Tuning an antibody Fv against a bacterial HIT domain-containing protein

The starting design is an antibody Fv that sits across a helix and nearby loops of its target, a bacterial HIT domain-containing protein. All structures here are computed, and every verdict on binding is a prediction drawn from them, not a measurement.

Target: MTFQLHPRLQQDCIVLGNLPLCQVLMIKEDIGPWLILVPRIADLKEIHHMTDEQQVQFIKESSAVAQLLEDNFTPDKINIGALGNLVPQLHIHHIARFTTDCAWPGPVWGNTNGVIREQSDLLYLIEKLREKLSTLLGFKQ

Starting design: VH: EVQLVESGGGLVKPGGSLKLSCAASGFKGRISPMSWVRQTPEKRLEWVAMIKPDGNEKYYPDSVKGRFTISRDNAKNTLYLQMSSLRSEDTAMYYCARLTFFKVLEYWGQGTLVTVSA VL: DIQMTQSPASQSASLGESVTITCLASQTIDKELAWYQQKPGKSPQLLIYAVKYVRDGVPSRFSGSGSGTKFSFKISSLQAEDFVSYYCQQYNSYPWTFGGGTKLEIK

Structure prediction before any mutation:
Amino acid sequence: MTFQLHPRLQQDCIVLGNLPLCQVLMIKEDIGPWLILVPRIADLKEIHHMTDEQQVQFIKESSAVAQLLEDNFTPDKINIGALGNLVPQLHIHHIARFTTDCAWPGPVWGNTNGVIREQSDLLYLIEKLREKLSTLLGFKQ
Amino acid sequence: EVQLVESGGGLVKPGGSLKLSCAASGFKGRISPMSWVRQTPEKRLEWVAMIKPDGNEKYYPDSVKGRFTISRDNAKNTLYLQMSSLRSEDTAMYYCARLTFFKVLEYWGQGTLVTVSA
Amino acid sequence: DIQMTQSPASQSASLGESVTITCLASQTIDKELAWYQQKPGKSPQLLIYAVKYVRDGVPSRFSGSGSGTKFSFKISSLQAEDFVSYYCQQYNSYPWTFGGGTKLEIK
């Protein structure tokens, strides 16, 4: 089967590129750098439906992205989560959190103001993140 | 509507003190770094102070270090600049400014005038 | 401290012309440079940051370029409202410093 990104993710996110397993997306909301990893496996809904080898590869990519966020933004915490009630395709959020962000100390889901990044900030962040992602093994734009 | 409103400016003699305030309203999202920037009568722009969102880190140029103190009260959405040992060269329009996540002076208030004259 | 040398200090031009303003940094500031517009009696307003990223609502006739120590700000097809003052600013290193400004005057 051919992997296809869910339409809602295509609509709501910006595709930054691909790691060996995951497509890397960015959320437009202005809370902190917010990336989403989508394993490029057709009809995948849950982490435990991946093979052991795929789960290991996913964790390596997840850890690399979390490290990238830590190194480049110095967040107070990284939040990682999967919430698939509306978008059942498996997608895993990686969010740089700050004690000063609008949702702190709560989770971001349901707790943002819906503030979209100013367009120039968005374009600048895309360039910056693609530049940093390009240093990760196997990243393709 | 986002707003930054400065107050507290006025005429003061050399050696005197003055405290500026900046009330922020209409901003949503995260708590941002804030700054004071002044504009001299010759129209030069000079950065005066910056304070990080939690109030714990503060930065100043040598020209005001030790004489000016920036502070903030996040519960009141207010930024302050305590000025002491004022000199004639401190005469300027003082602007409050809010920074982006990328440390750029995104929004500026309308300014408050400080005149230091004998 | 990083000195920002902005030129020209003033420039006369006609409606529809293009102008370029230059800022030179005394040492590399990488790409951490912003441009501000200031109308008479008003505070400065951010137009461009990180050399070339133009803020929402800023007309497309405004652009920026450069890297390292030399930076340019260009206005294509000047409009009446553009004949005001402009400043560059580096935010690479403390203390943050501004250029001396450029006043555009209608001919």
């Amino acid at each position: 089967m051919t992997f296809q990104l869910h339409p809602r993710l295509q609509q709501d996110c910006i595709v930054l590129g691909n790691l060996p397993l995951c497509q890397v997306l960015m959320i437009k909301e202005d809370i902190g750098p917010w990336l989403i990893l989508v394993p490029r496996i057709a009809d995948l809904k849950e982490i435990h439906h991946m093979t052991d080898e795929q789960q290991v590869q996913f964790i390596k990519e997840s850890s690399a992205v979390a490290q990238l966020l830590e190194d480049n933004f110095t967040p107070d915490k990284i939040n990682i989560g999967a919430l698939g009630n509306l978008v059942p395709q498996l997608h895993i959020h990686h969010i740089a959190r700050f004690t000063t962000d609008c949702a702190w100390p709560g989770p971001v889901w349901g707790n943002t103001n819906g503030v979209i990044r100013e367009q120039s900030d968005l374009l600048y962040l895309i360039e910056k993140l693609r530049e940093k992602l390009s240093t990760l093994l196997g990243f393709k734009q | 509507e986002v707003q930054l409103v400065e107050s507290g400016g006025g005429l003061v003699k050399p050696g005197g003190s003055l405290k500026l305030s900046c009330a922020a309203s209409g901003f949503k999202g995260r708590i941002s770094p804030m700054s004071w920037v002044r504009q001299t009568p010759e129209k030069r722009l000079e950065w005066v102070a910056m304070i990080k969102p939690d109030g714990n880190e503060k930065y100043y140029p040598d020209s005001v270090k030790g004489r000016f103190t920036i502070s903030r009260d996040n519960a009141k959405n207010t930024l302050y600049l305590q000025m002491s040992s004022l000199r004639s060269e401190d005469t300027a329009m003082y602007y409050c400014a809010r920074l982006t996540f990328f440390k750029v002076l995104e929004y500026w208030g309308q300014g408050t005038l400080v005149t230091v004259s004998a | 401290d990083i000195q920002m040398t902005q030129s020209p200090a003033s420039q006369s031009a006609s409606l529809g012309e293009s102008v370029t303003i230059t800022c030179l940094a005394s040492q590399t500031i990488d790409k951490e440079l912003a441009w501000y517009q200031q109308k008479p009696g008003k505070s400065p307003q951010l137009l461009i940051y990180a050399v070339k990223y133009v803020r929402d609502g800023v007309p497309s006739r405004f652009s920026g370029s450069g890297s390292g120590t030399k930076f340019s700000f260009k206005i294509s097809s000047l409009q009446a409202e553009d004949f005001v003052s402009y400043y560059c600013q580096q935010y690479n290193s403390y203390p943050w410093t501004f250029g001396g400004g450029t006043k555009l005057e209608i001919k």

Numbering is sequential along each chain, not by an antibody scheme. Light-chain Tyr49, Ala50 and Tyr53 gather with heavy-chain Phe102 around Tyr124 on the target helix. Light-chain Arg55 forms salt bridges with target Glu118 and Asp121. Away from the helix, heavy-chain Ile31 and Pro53 rest against target Thr100, and heavy-chain Phe101 meets target Pro33, Phe73 and Phe98. Each mutant is built from and compared with the reference, the best design so far.

Mutant 1. Heavy-chain Glu106Arg with light-chain Tyr49Phe is predicted to bind better. In CDR-H3, an acid close to target Asp121 gives way to an arginine that bridges both Asp121 and Glu118, although light-chain Arg55 loses its own bridge to Asp121. The framework phenylalanine keeps the tyrosine's packing without its hydrogen bonds. Turning repulsion into attraction plausibly helps, but neither mutation is tested alone. Both carry forward.

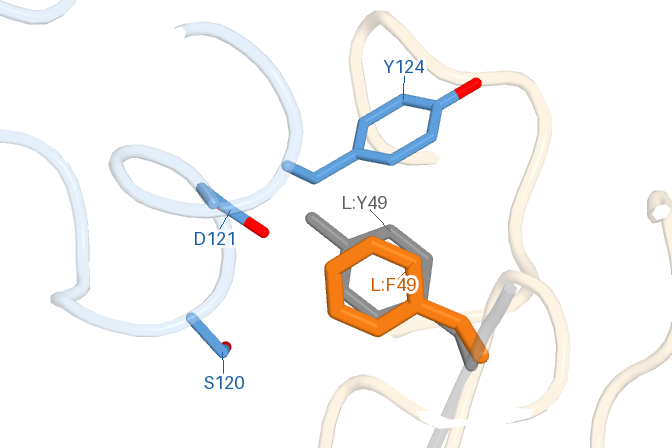
Light-chain Tyr49Phe beside target Ser120, Asp121 and Tyr124, with the old side chain gray, the new one orange and target residues blue. Only one of the repeated predictions is pictured each time, with dashes for its possible hydrogen bonds; the text counts only contacts that most of the models share.

Mutant 2. Light-chain Phe49Leu ranks far lower than the reference. Leucine still reaches target Ser120 and Tyr124, but neither it nor heavy-chain Phe102 lies against Asp121. A flat ring probably covers this stretch of helix better than a branched side chain, and Phe49 stays.

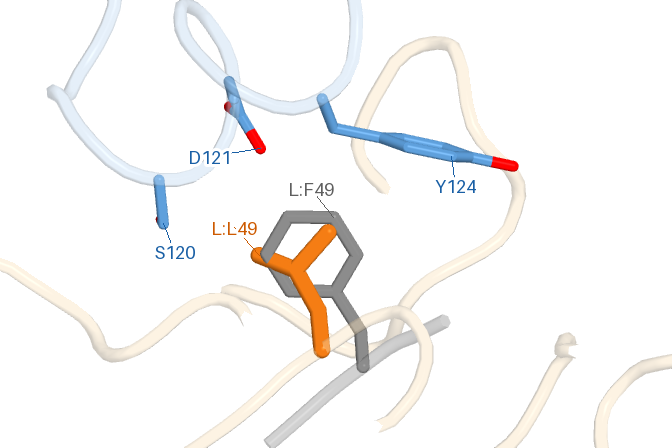
Light-chain Phe49Leu with target Ser120, Asp121 and Tyr124.

Mutant 3. With light-chain Tyr53Phe, the design ranks higher. This CDR-L2 ring remains against target Leu123 and Tyr124, and its hydrogen bond to Glu127 becomes a packing contact. A hydroxyl must shed water to bond at an interface, and this one may not repay that cost. The mutation joins the reference.

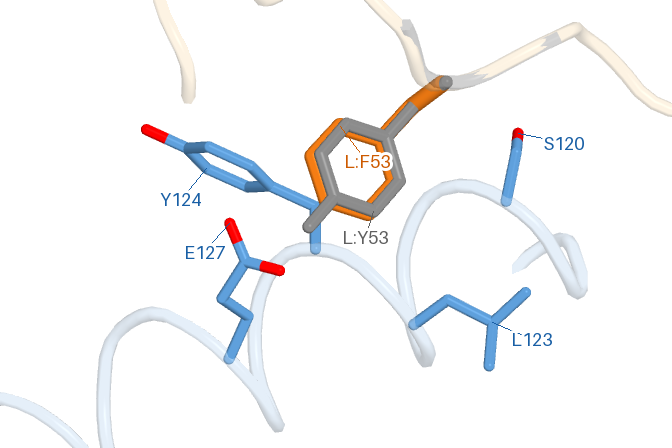
Light-chain Tyr53Phe near target Leu123, Tyr124 and Glu127.

Mutant 4. Light-chain Asp56Leu is predicted to bind worse and is dropped. The CDR-L2 aspartate hydrogen-bonds to the backbone of target Gln119 and Ser120, whereas leucine only leans on Glu118. Exposed backbone amides at the start of a helix suit a carboxylate, which seems to outweigh the nearby like charge.

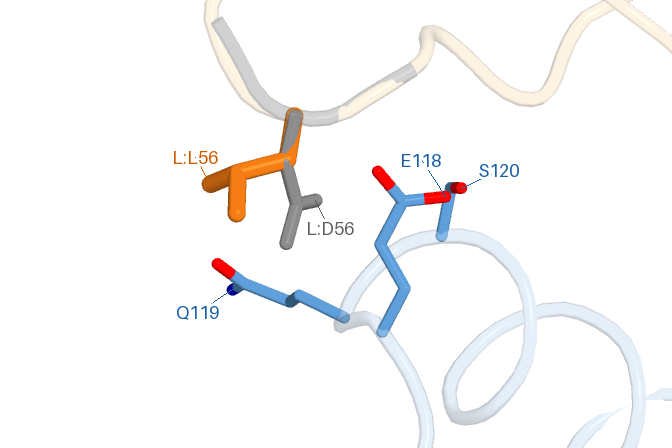
Light-chain Asp56Leu with target Glu118, Gln119 and Ser120.

Mutant 5. Pairing heavy-chain Phe101Met with light-chain Phe49Leu ranks the design far lower. The CDR-H3 methionine keeps contact with target Pro33 and Phe73 but loses Phe98, and the leucine retains only Tyr124. Phe49Leu already caused a large drop alone, so the methionine's effect is unclear. Neither is kept.

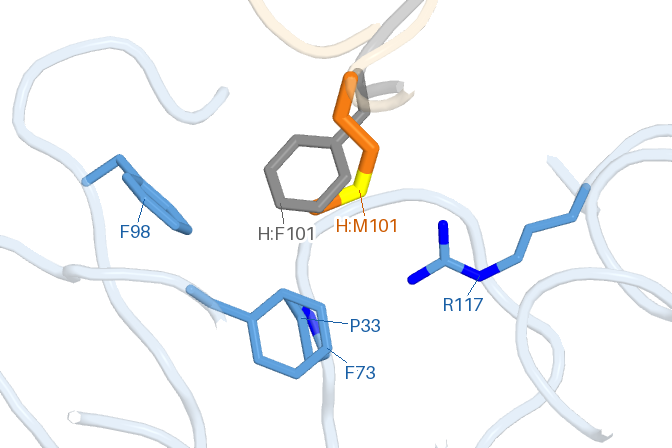
Heavy-chain Phe101Met near target Pro33, Phe73 and Phe98.

Mutant 6. Heavy-chain Gly29Pro with Phe101Asp is predicted to bind better. Where the CDR-H1 glycine only grazed the target, proline nestles against target Asp30 and Cys102 and makes a backbone hydrogen bond with the latter. Heavy-chain Asp101 trades the ring's hydrophobic contacts for a salt bridge to target Arg117, despite lying near Asp30. A stiffer loop, the new charge pair or both could explain the gain. Both mutations enter the reference.

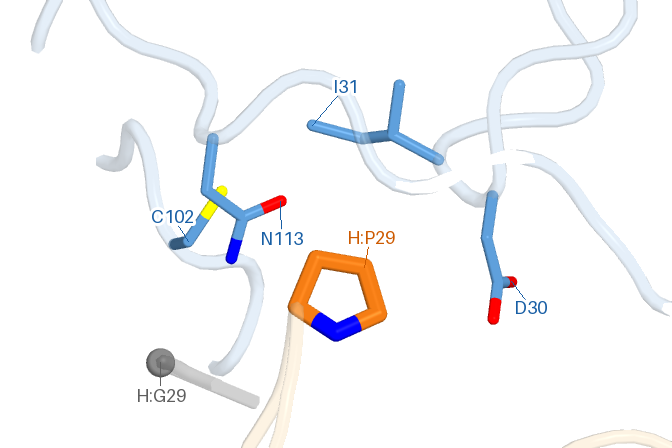
Heavy-chain Gly29Pro near target Asp30, Cys102 and Asn113, with the old binder laid onto the new pose.

Mutant 7. Heavy-chain Pro29Ile plus Arg106Tyr ranks far lower. Isoleucine finds no lasting contact, and neighboring heavy-chain Arg30 loses its salt bridge to target Asp30. Tyrosine offers target Glu118 and Asp121 neutral hydrogen bonds in place of salt bridges. Losses at either site could be responsible, and the reference stands.

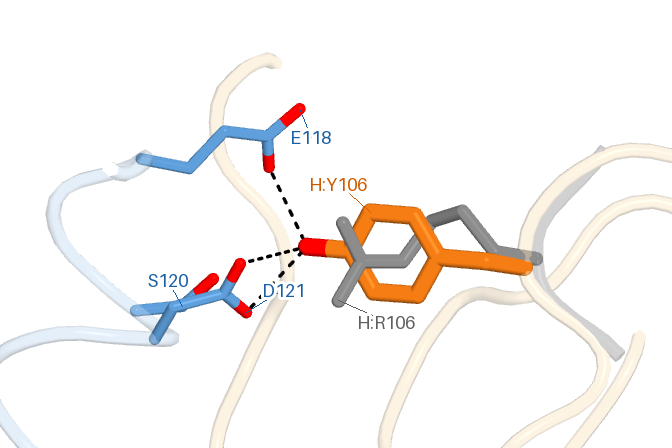
Heavy-chain Arg106Tyr with target Glu118, Ser120 and Asp121.

Mutant 8. For light-chain Ala50Gly, predicted binding is worse. The CDR-L2 alanine presses its methyl group against target Tyr124, which glycine hardly reaches. That loss, perhaps with added loop flexibility, appears to outweigh a new salt bridge from light-chain Lys31 to target Glu127. Alanine stays.

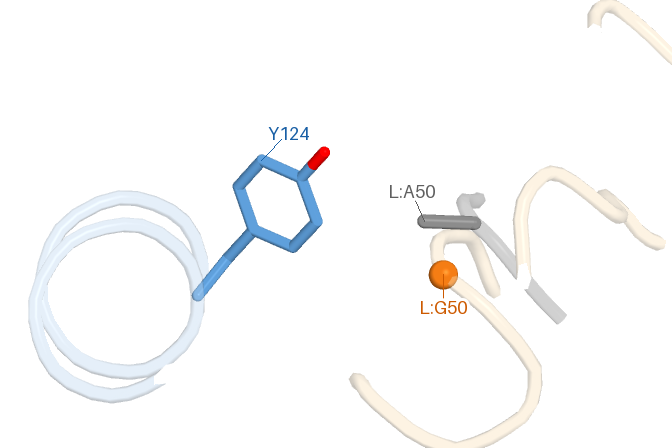
Light-chain Ala50Gly beside target Tyr124.

Mutant 9. Heavy-chain Arg106Asn with light-chain Arg55Leu is predicted to bind far worse. The asparagine has no steady partner and the leucine merely brushes target Ser120, so the salt bridges to target Glu118 and Asp121 disappear. CDR-H1 also loses backbone hydrogen bonds to target Thr100 and Cys102. Removing positive charge opposite an acidic patch is a likely cause, and both arginines stay.

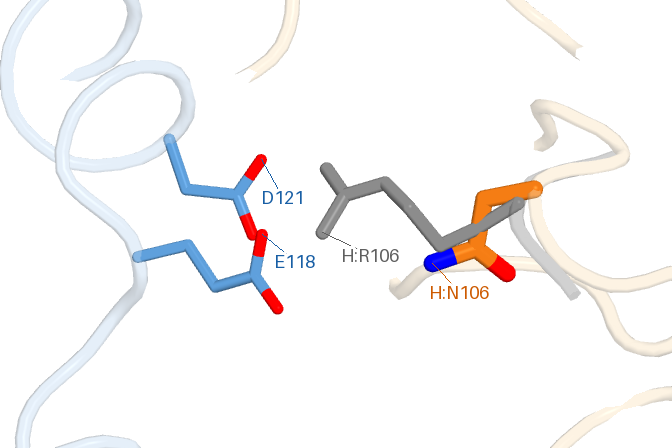
Heavy-chain Arg106Asn with target Glu118 and Asp121.

Mutant 10. Combining heavy-chain Pro53Asp and light-chain Arg55Pro gives a lower rank. The CDR-H2 aspartate adds a hydrogen bond to target Thr100, but the light-chain proline cannot pair with target Glu118, and heavy-chain Arg30 loses its bridge to target Asp30. The lost charge pairs may outweigh the new bond. Neither mutation is kept.

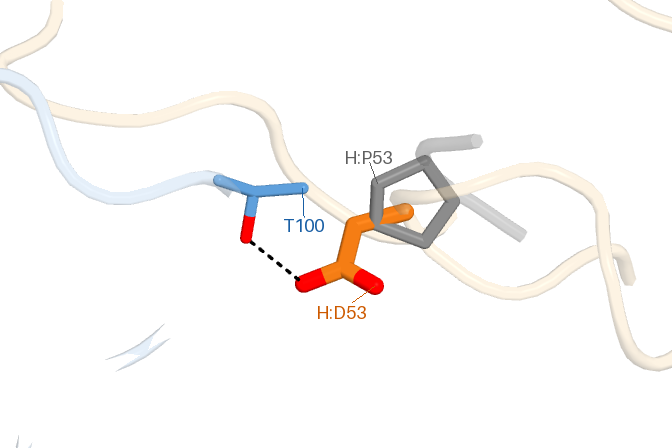
Heavy-chain Pro53Asp beside target Thr100.

Mutant 11. Heavy-chain Arg30Gln with Phe102Leu ranks lower and is set aside. Glutamine gives up the arginine's salt bridge, hydrogen bond and packing with target Asp30. Leucine meets target Asp121, Tyr124 and Leu125, as phenylalanine did. The visible loss is in CDR-H1, but the smaller CDR-H3 side chain may also contribute.

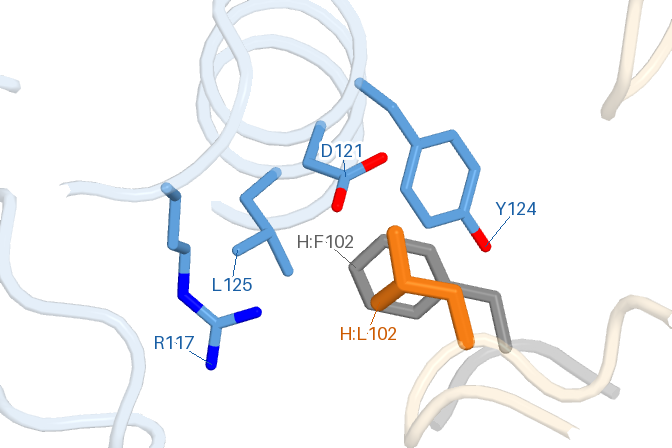
Heavy-chain Phe102Leu near target Asp121, Tyr124 and Leu125.

Mutant 12. Heavy-chain Asp101Glu with light-chain Phe53Gly is predicted to bind far worse. Glutamate preserves the bridge to target Arg117. Glycine removes the ring lying across target Leu123, Tyr124 and Glu127, and light-chain Lys52 loses its bridge to Glu127. The missing ring is the likelier cause, though the pairing leaves that unproven. The reference is unchanged.

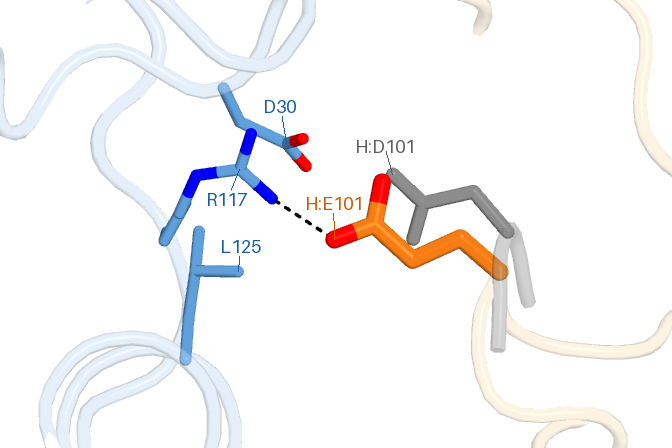
Heavy-chain Asp101Glu with target Asp30, Arg117 and Leu125.

Mutant 13. Heavy-chain Phe102Val ranks lower and is not adopted. Valine still touches target Asp121, Tyr124 and Leu125, so its partners alone do not explain the drop. It may fill the space less fully. Elsewhere, heavy-chain Asp101 comes near the like charge of target Asp121, and heavy-chain Arg30 loses its hydrogen bond to the target backbone.

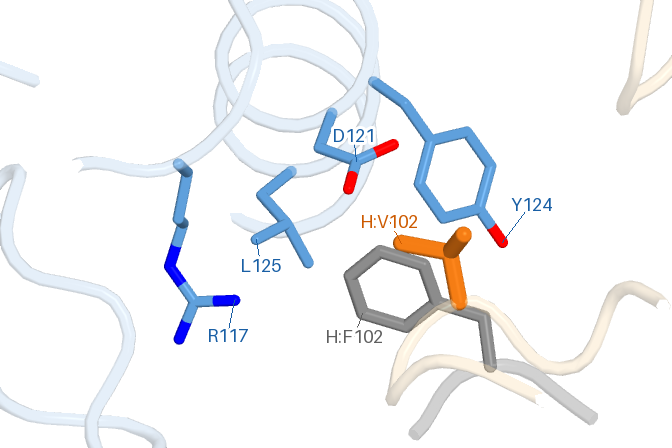
Heavy-chain Phe102Val near target Asp121, Tyr124 and Leu125.

Mutant 14. With heavy-chain Ile31Tyr and light-chain Arg55Lys, the design is predicted to bind worse. Tyrosine keeps isoleucine's contacts with target Thr100. Lysine, though positive, fails to maintain the bridge to target Glu118, which suggests that arginine's reach and shape matter. A cost from the bulky tyrosine cannot be excluded, and neither mutation carries forward.

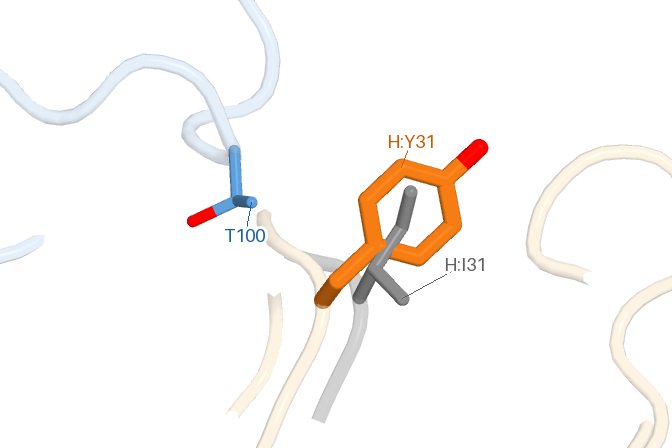
Heavy-chain Ile31Tyr beside target Thr100.

Mutant 15. Heavy-chain Ile31Thr ranks about level with the reference, which is retained. Both residues rest on target Thr100 and hydrogen-bond to it backbone to backbone. That bond needs no particular side chain, which may explain why a similarly branched residue is tolerated.

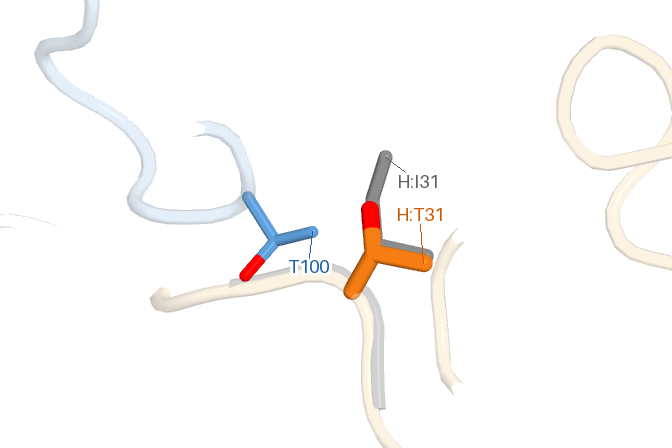
Heavy-chain Ile31Thr beside target Thr100.

Mutant 16. Heavy-chain Phe102His is predicted to bind worse. Histidine holds on to target Tyr124 but loses Asp121 and Leu125, and heavy-chain Arg30 again loses its hydrogen bond to the target backbone. Taken with valine, this suggests a site that prefers both bulk and hydrophobicity. Phenylalanine stays.

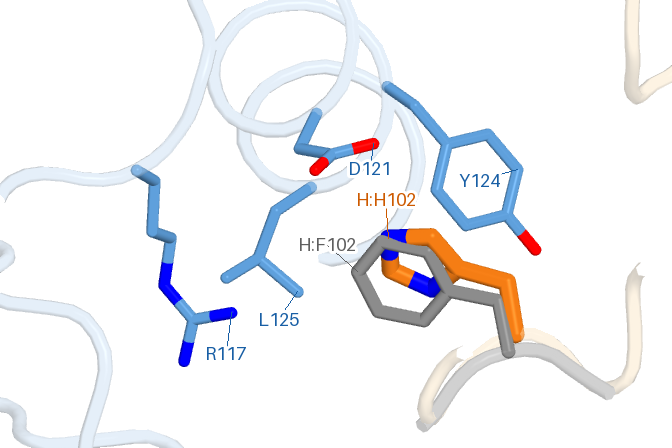
Heavy-chain Phe102His near target Asp121, Tyr124 and Leu125.

The best design overall is mutant 6, carrying heavy-chain Gly29Pro, Phe101Asp and Glu106Arg with light-chain Tyr49Phe and Tyr53Phe. It ranks far higher than the start, and its interface is predicted with confidence.

Final design: VH: EVQLVESGGGLVKPGGSLKLSCAASGFKPRISPMSWVRQTPEKRLEWVAMIKPDGNEKYYPDSVKGRFTISRDNAKNTLYLQMSSLRSEDTAMYYCARLTDFKVLRYWGQGTLVTVSA VL: DIQMTQSPASQSASLGESVTITCLASQTIDKELAWYQQKPGKSPQLLIFAVKFVRDGVPSRFSGSGSGTKFSFKISSLQAEDFVSYYCQQYNSYPWTFGGGTKLEIK

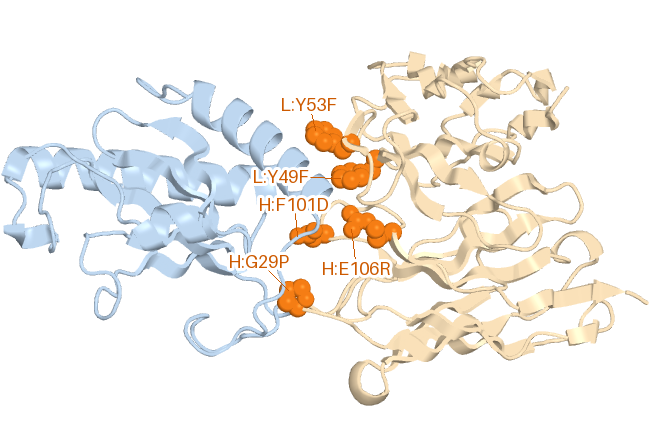
The whole final complex, with the target pale blue, the binder pale orange and side chains that differ from the start as orange spheres.

Against this target, the predictions favor a hydrophobic cluster around Tyr124 of its helix: phenylalanines at light-chain 49 and 53 and heavy-chain 102, with alanine at light-chain 50. They also favor positive partners for the surrounding acids, with arginines at heavy-chain 106 and light-chain 55 facing the target's Glu118 and Asp121 patch. Light-chain Asp56 supplies hydrogen bonds to the start of the helix.

At the target loops, the favored heavy-chain combination is Pro29 against target Cys102, Arg30 paired with target Asp30, and Asp101 paired with target Arg117. Like the case for the other arginines, this rests on paired mutations. Heavy-chain 31 bonds to target Thr100 through its backbone and accepts isoleucine or threonine. The predictions argue against shrinking the hydrophobic cluster, replacing the bridging arginines, or giving up the light-chain aspartate's hydrogen bonds merely to remove a like charge.